# Fitting a helical minibinder to a LAGLIDADG endonuclease domain

The site on this homing endonuclease LAGLIDADG domain-containing protein, from a Candidatus Bathyarchaeota archaeon, mixes hydrophobic side chains with charges of both signs. An 83-residue minibinder had to cover the former without stranding the latter. All structures and outcomes were computed, and none was confirmed by experiment.

Target sequence: MLNNLGIPSGAKSITNPHIPRFIMEHKTISVIKSAILGFFDDEAYVSKKVLEVGVAVRVNDAPITHIHKIFGVKRSIGVKRLLHYFPEINIPKSNIISDLSDLLRRLGIKHKVSPTHFNINKGSLSVTWKIIIYGEINLRRVAELGLFSPLSSKLRNFPHT

Starting binder: SYKEEIKSLLQELGGVFSSSSIFHAALEDVDEDSPESREVYREIIRFALHVLDRRSSGSGSSSRRRRYLYHRLERLLRRLESR

The predicted pose of the binder on its target:
Amino acid sequence: MLNNLGIPSGAKSITNPHIPRFIMEHKTISVIKSAILGFFDDEAYVSKKVLEVGVAVRVNDAPITHIHKIFGVKRSIGVKRLLHYFPEINIPKSNIISDLSDLLRRLGIKHKVSPTHFNINKGSLSVTWKIIIYGEINLRRVAELGLFSPLSSKLRNFPHT
Amino acid sequence: SYKEEIKSLLQELGGVFSSSSIFHAALEDVDEDSPESREVYREIIRFALHVLDRRSSGSGSSSRRRRYLYHRLERLLRRLESR
């Protein structure tokens, strides 16, 4: 058994897991809504008429030293710039974001899925994939379906224009 | 039992894992002794480990608690994988 309770965590157990199959395959729509609600309440952010949630994935076999040389230590930088300099980088999809997108599609909620930015931490490249729900109509549906507590509580204060 | 141990850990995690969550409902429907049940347990634990690893907020006691929960979930996963 390992001797320390601290973890060189993430390094060995960073995986790109799926949302569990029993959720994805569940027959009851209220279960699907509850799963989205839990995830959005925990991870999502809303600003003006945009709701977004992101999940980072590790990019293996990236030329970290060269990327660091061009972009420095840092803050999130757009993936488009990364691929301009390093078009050969293969960015894996986030399985959780893909699964969540499938659930939103089943509920008829329009959204976009895209990789948005990257970070370099301790010699590891990660890319954040986001679901982006935008527009008053779409956010109203999110609120009415009960998928994000802050939006449901703001439904009375969200003027329809 | 695995079921009760997982339920306790999910309760401590909160958020998407709250006591009214789909995870608790799924655990109530699981036949504890079946191979299918063990796969459900593994999927839940792997997802929880991912959520813990991606929660970037962390200062003081909150970070320590997350590391503790991470370790407990890893130990449970190893037990499930060893039969």
């Amino acid at each position: 058994m390992l001797n320390n309770l601290g973890i060189p965590s993430g390094a060995k157990s960073i995986t790109n897991p799926h949302i569990p199959r029993f959720i994805m395959e569940h027959k009851t729509i209220s279960v699907i809504k509850s799963a989205i609600l839990g995830f959005f309440d925990d991870e999502a952010y809303v600003s003006k008429k945009v709701l977004e949630v992101g999940v980072a994935v590790r990019v293996n076999d990236a030329p970290i030293t060269h990327i660091h040389k061009i972009f420095g230590v840092k803050r999130s930088i757009g993936v488009k710039r990364l691929l301009h300099y390093f078009p050969e980088i293969n960015i894996p999809k986030s399985n959780i974001i893909s699964d969540l997108s499938d659930l939103l599609r089943r509920l008829g909620i329009k959204h976009k899925v895209s990789p948005t930015h990257f970070n370099i931490n301790k010699g590891s490249l990660s890319v954040t994939w986001k679901i982006i729900i935008y527009g008053e109509i779409n956010l109203r549906r999110v609120a009415e379906l009960g998928l994000f507590s802050p939006l449901s509580s703001k439904l009375r204060n969200f003027p329809h224009t | 039992s695995y079921k009760e141990e997982i339920k306790s850990l999910l309760q401590e995690l909160g958020g998407v894992f709250s006591s009214s969550s789909i995870f608790h409902a799924a655990l109530e429907d699981v036949d504890e002794d079946s191979p299918e049940s063990r796969e459900v347990y593994r999927e839940i634990i792997r997802f929880a480990l991912h959520v813990l690893d991606r929660r970037s907020s962390g200062s003081g006691s909150s970070s320590r608690r997350r590391r503790y929960l991470y370790h407990r979930l890893e130990r449970l996963l190893r037990r499930l994988e060893s039969r």

Each variant was compared with the parent sequence, the best design up to that point.

## Along binder helix 3

The first variant combined Ile44Val, Arg54Phe, Arg55His and Arg67Val. Ile44 had rested against target Phe22, Arg54 grazed target Ala56, Arg55 formed a salt bridge with target Asp42, and Arg67 had no lasting contact. The set was predicted to bind worse, and its placement was uncertain. Losing the salt bridge may have contributed.

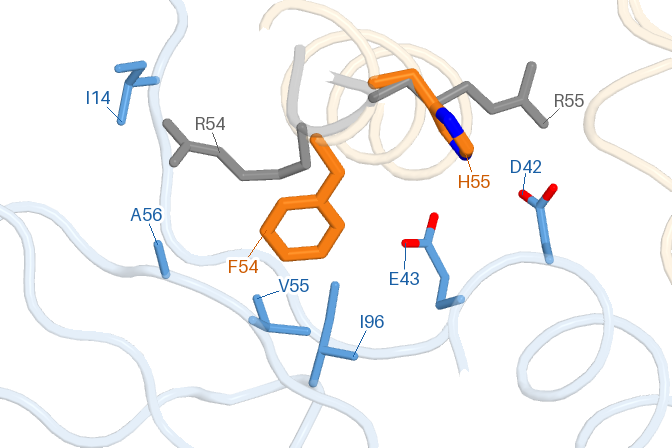
Arg54Phe and Arg55His overlaid on the parent's pose near target Asp42, Glu43 and Ala56, with old side chains gray, new ones orange and target residues blue. Only one of the repeated predictions is pictured each time, with dashes for its possible hydrogen bonds; only those that persist from model to model count as bonds in the text.

Next came Gly15Lys, His50Tyr, His71Ser and Glu74Asp. His50 had lain against target Pro17, Val55 and Ile96, while Gly15 skimmed target Asp42 and the others made no steady contact. The combination was predicted to be neutral and was not adopted. Its pose was too uncertain to explain why.

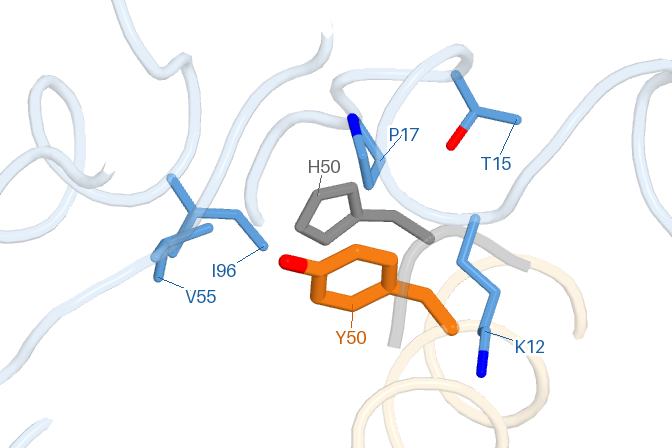
His50Tyr beside target Pro17, Val55 and Ile96.

Glu39Asp shortened a binder side chain that had formed a salt bridge with target Arg21. The modelled interaction got weaker, and no reliable pose emerged. Aspartate kept the charge but perhaps lacked the reach.

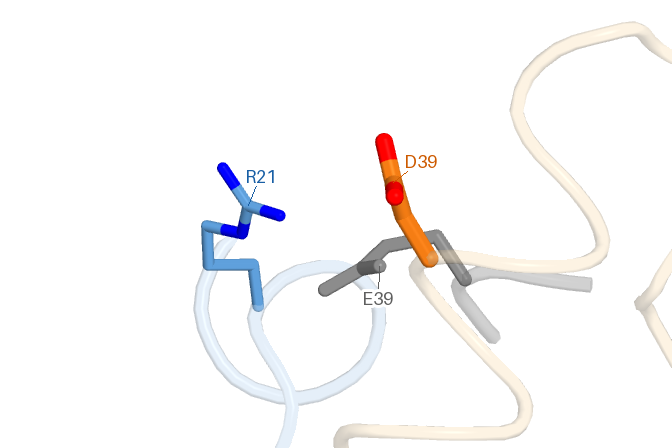
Glu39Asp beside target Arg21.

## Binder helices 2 and 3 around target Phe22

Ser19Phe, Ser21Ile, Ile44Val and His71Arg were made together. Of the old residues, only Ile44 had a steady partner, target Phe22. This variant was expected to be a much stronger binder and became the parent sequence.

The pose shifted. Val44 met target Pro20 and Phe22, Phe19 brushed target Asp42, and Ile21 and Arg71 had no steady partners. Binder Ser18 now lay against target Gly38 and hydrogen-bonded to target Asp42 through side chain and backbone. Binder Val16, Ile22 and Phe23 lost contact with target Gly38, Val31 and Phe22, respectively. The new seating may explain the gain, but no single swap could be credited.

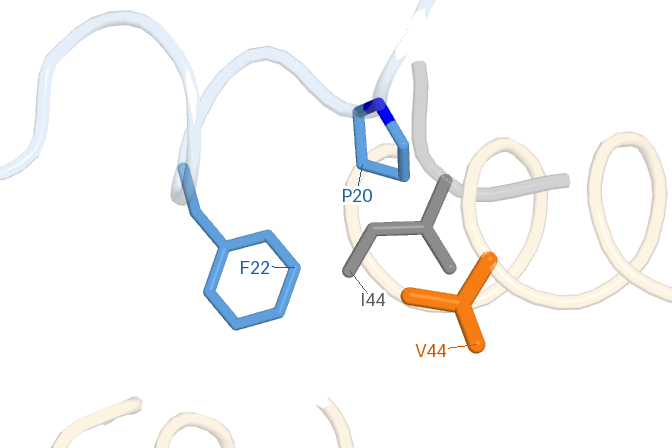
Ile44Val beside target Pro20 and Phe22.

Ser18Glu, Ile22Thr, Glu43Tyr and Phe47Tyr followed. Ser18 had bonded to target Asp42, Ile22 touched target Ser34 and Ala35, and binder Glu43 paired with target Arg21. Phe47 had nestled among target Ile19, Pro20, Phe39 and Ile96. The swaps were predicted to be severely damaging, and the pose became unreliable. Likely liabilities included an acid facing Asp42, a lost salt bridge and a hydroxyl in a hydrophobic pocket.

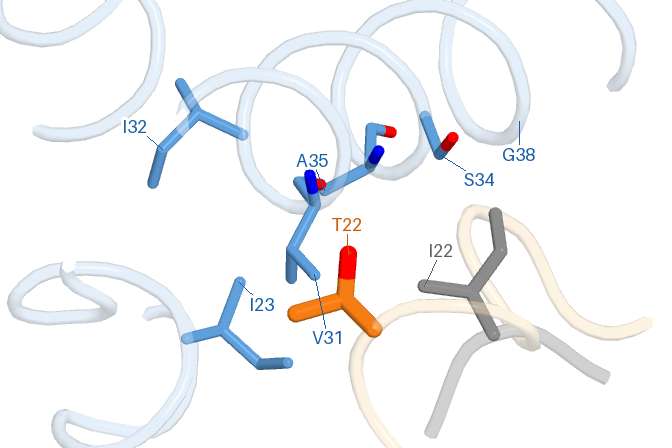
Ile22Thr overlaid on the parent's pose near target Ser34 and Ala35.

Another variant carried Leu27Glu, Glu39Arg, Val40Ala and Leu49Met. Leu27 and Val40 had flanked target Phe22, Glu39 paired with target Arg21, and Leu49 touched target Ile14. It was predicted to bind far worse and could not be placed with confidence. Reduced cover for Phe22 and repulsion from Arg21 were plausible causes.

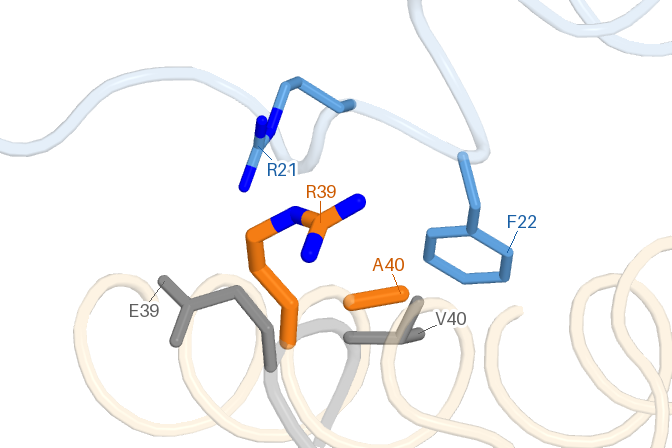
Val40Ala and Glu39Arg overlaid on the parent's pose near target Phe22 and Arg21.

## The surroundings of target Glu43 and Arg21

Arg54Phe was then tested alone, at a binder position that now formed a salt bridge with target Glu43. It was predicted to be strongly deleterious. The ring still touched that glutamate, but binder Val30 lost target Phe22 and binder Arg46 lost target Ser13. Leaving the carboxylate beside a nonpolar group apparently unsettled the wider interface.

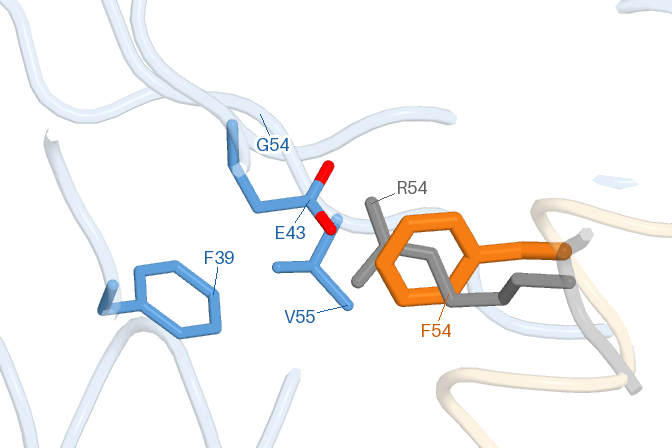
Arg54Phe beside target Glu43 and Phe39.

Arg54Phe reappeared with Phe17Tyr, Val40Ile and Glu43His. Besides Arg54's salt bridge, these positions had supplied light contact with target Asp42 (Phe17), packing against target Phe22 (Val40) and bonds to target Arg21 (binder Glu43). The modelled interaction became much weaker, without a dependable pose. Arg54Phe might have sufficed, so the other swaps could not be judged.

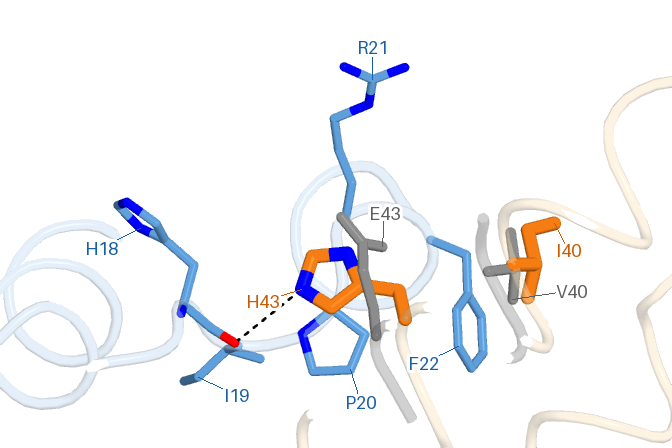
Glu43His and Val40Ile beside target Pro20, Arg21 and Phe22.

Val51Gln replaced a binder helix 3 residue that had no steady target contact. The swap was predicted to be beneficial and joined the parent sequence. Gln51 hydrogen-bonded to target Glu43, probably because its longer side chain brought an amide donor within reach. Binder His50 traded a hydrogen bond to target Ile14's backbone for packing against Ile14 and Thr15, and binder Tyr70 regained target Ile7.

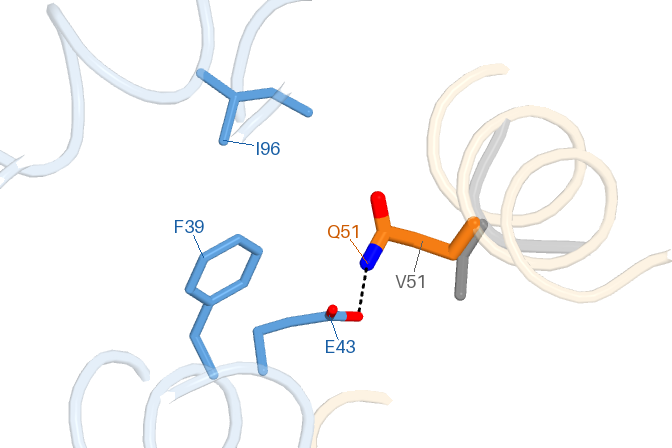
Val51Gln beside target Glu43, Phe39 and Ile96.

Ser18Lys, Leu27Tyr, Glu43Arg and Glu74Gln came next. Ser18 had hydrogen-bonded to target Asp41 and Asp42, Leu27 touched target Phe22, binder Glu43 held target Arg21, and Glu74 grazed target Ile7. A far weaker binder was expected, with its position unresolved. Lysine may have been too large for serine's niche despite its complementary charge, and Arg43 would have faced another arginine.

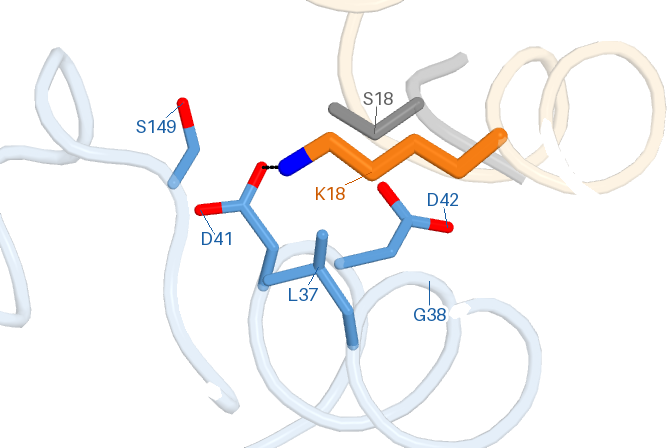
Ser18Lys beside target Gly38, Asp41 and Asp42.

Phe47Met, Leu49Thr, Gln51Asp and Glu74Ile were also combined. Phe47 had occupied the hydrophobic pocket, Leu49 touched target Ile14, Gln51 bonded to target Glu43, and Glu74 skimmed target Ile7. Predicted binding fell steeply, and no trustworthy pose remained. Poorer pocket filling or repulsion between Asp51 and target Glu43 could have been responsible.

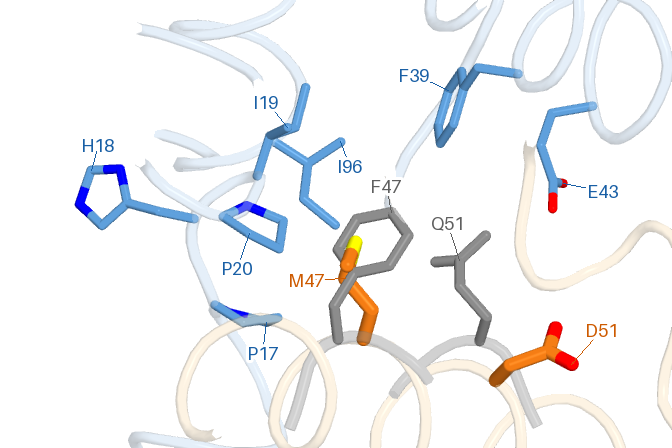
Phe47Met and Gln51Asp overlaid on the parent's pose near target Ile19, Phe39, Glu43 and Ile96.

## The target's N-terminal side and the binder's periphery

Asp53Gln altered a binder residue that had leaned on target Leu2. It was predicted to be highly damaging and left the pose in doubt. That contact alone did not explain so large an effect.

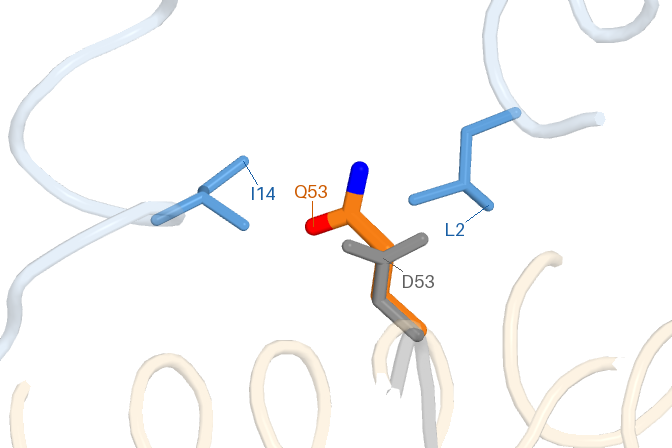
Asp53Gln overlaid on the parent's pose near target Leu2 and Ile14.

Glu39Asp, Val40Ile, Glu43Arg and Arg46Tyr all fell on binder helix 3. Glu39 had by then only grazed target Arg21, which binder Glu43 held firmly, while Val40 touched target Phe22 and Arg46 touched target Ser13. The variant was predicted to bind much worse, with no settled pose. Charge reversal opposite Arg21 was again a suspect, though never tested alone.

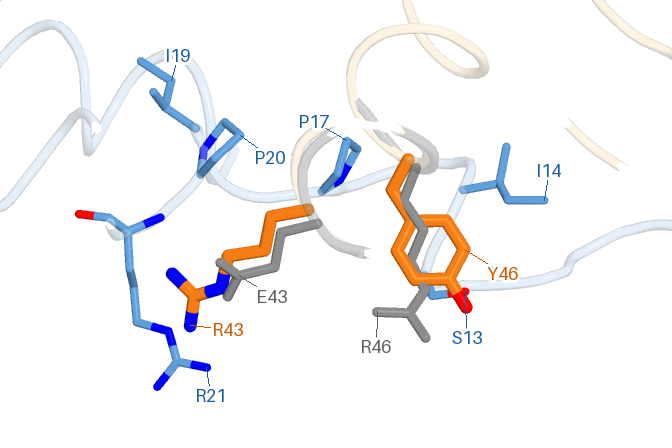
Glu43Arg and Arg46Tyr overlaid on the parent's pose near target Arg21 and Ser13.

Leu80Val changed a binder helix 4 residue with no lasting target contact. The modelled interaction weakened sharply and the placement became doubtful. Interface contacts offered no explanation, although valine's lower helix propensity might have disturbed the fold.

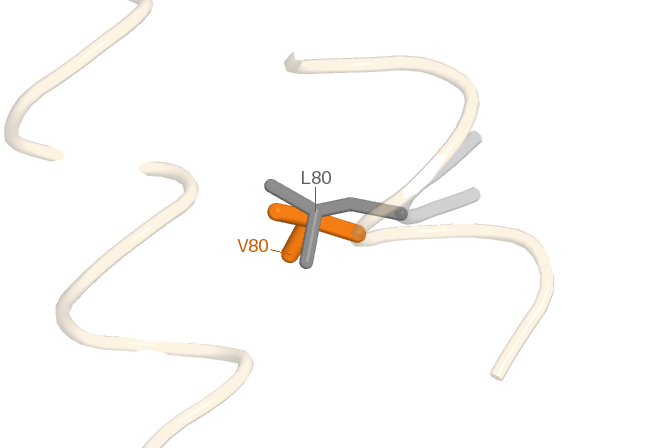
Leu80Val overlaid on the parent's pose, with no target residue close enough to draw.

Ser56Arg enlarged a binder loop residue that had just reached target Met1. The swap was predicted to be very deleterious, and the pose was unreliable. Such a faint original contact left the cause unclear.

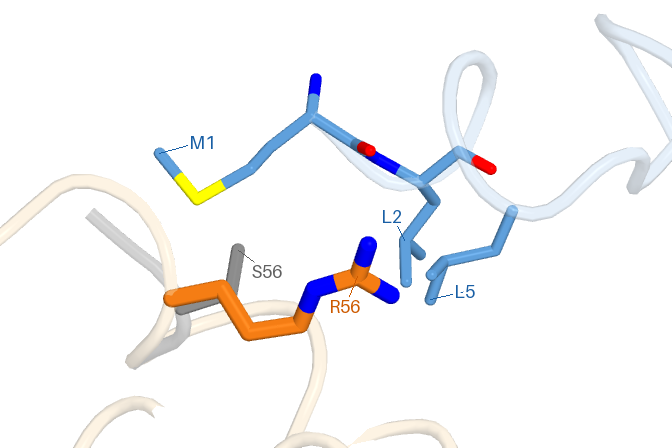
Ser56Arg overlaid on the parent's pose near target Met1, Leu2 and Leu5.

## What this target wants

The best design carried Ser19Phe, Ser21Ile, Ile44Val, Val51Gln and His71Arg. It was predicted to bind far better than the start, with a confidently modelled interface.

Final binder: SYKEEIKSLLQELGGVFSFSIIFHAALEDVDEDSPESREVYREVIRFALHQLDRRSSGSGSSSRRRRYLYRRLERLLRRLESR

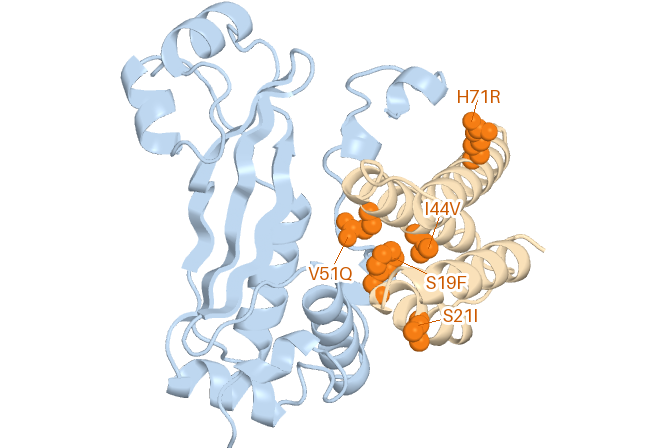
The final complex, with the target pale blue, the binder pale orange and side chains that differ from the start as orange spheres.

The predictions favored a hydrophobic core: binder Phe47 among target Ile19, Pro20, Phe39 and Ile96, and binder Ala26, Leu27, Val30, Val40 and Val44 around target Phe22. They also favored matched polar partners, with small Ser18 at target Asp41 and Asp42, and acidic binder Glu43 at target Arg21. Much of this rested on modelled contacts and grouped swaps.

Single swaps most clearly supported hydrogen-bond donors around target Glu43, namely binder Gln51 and the positively charged Arg54, which Arg55 joined in the final model. The predictions argued against phenylalanine at binder position 54, against shortening Glu39 in the starting pose and, less directly, against like charges facing each other. They also disfavored Asp53Gln, Ser56Arg and Leu80Val, so sparse target contact did not make a binder position safe to change.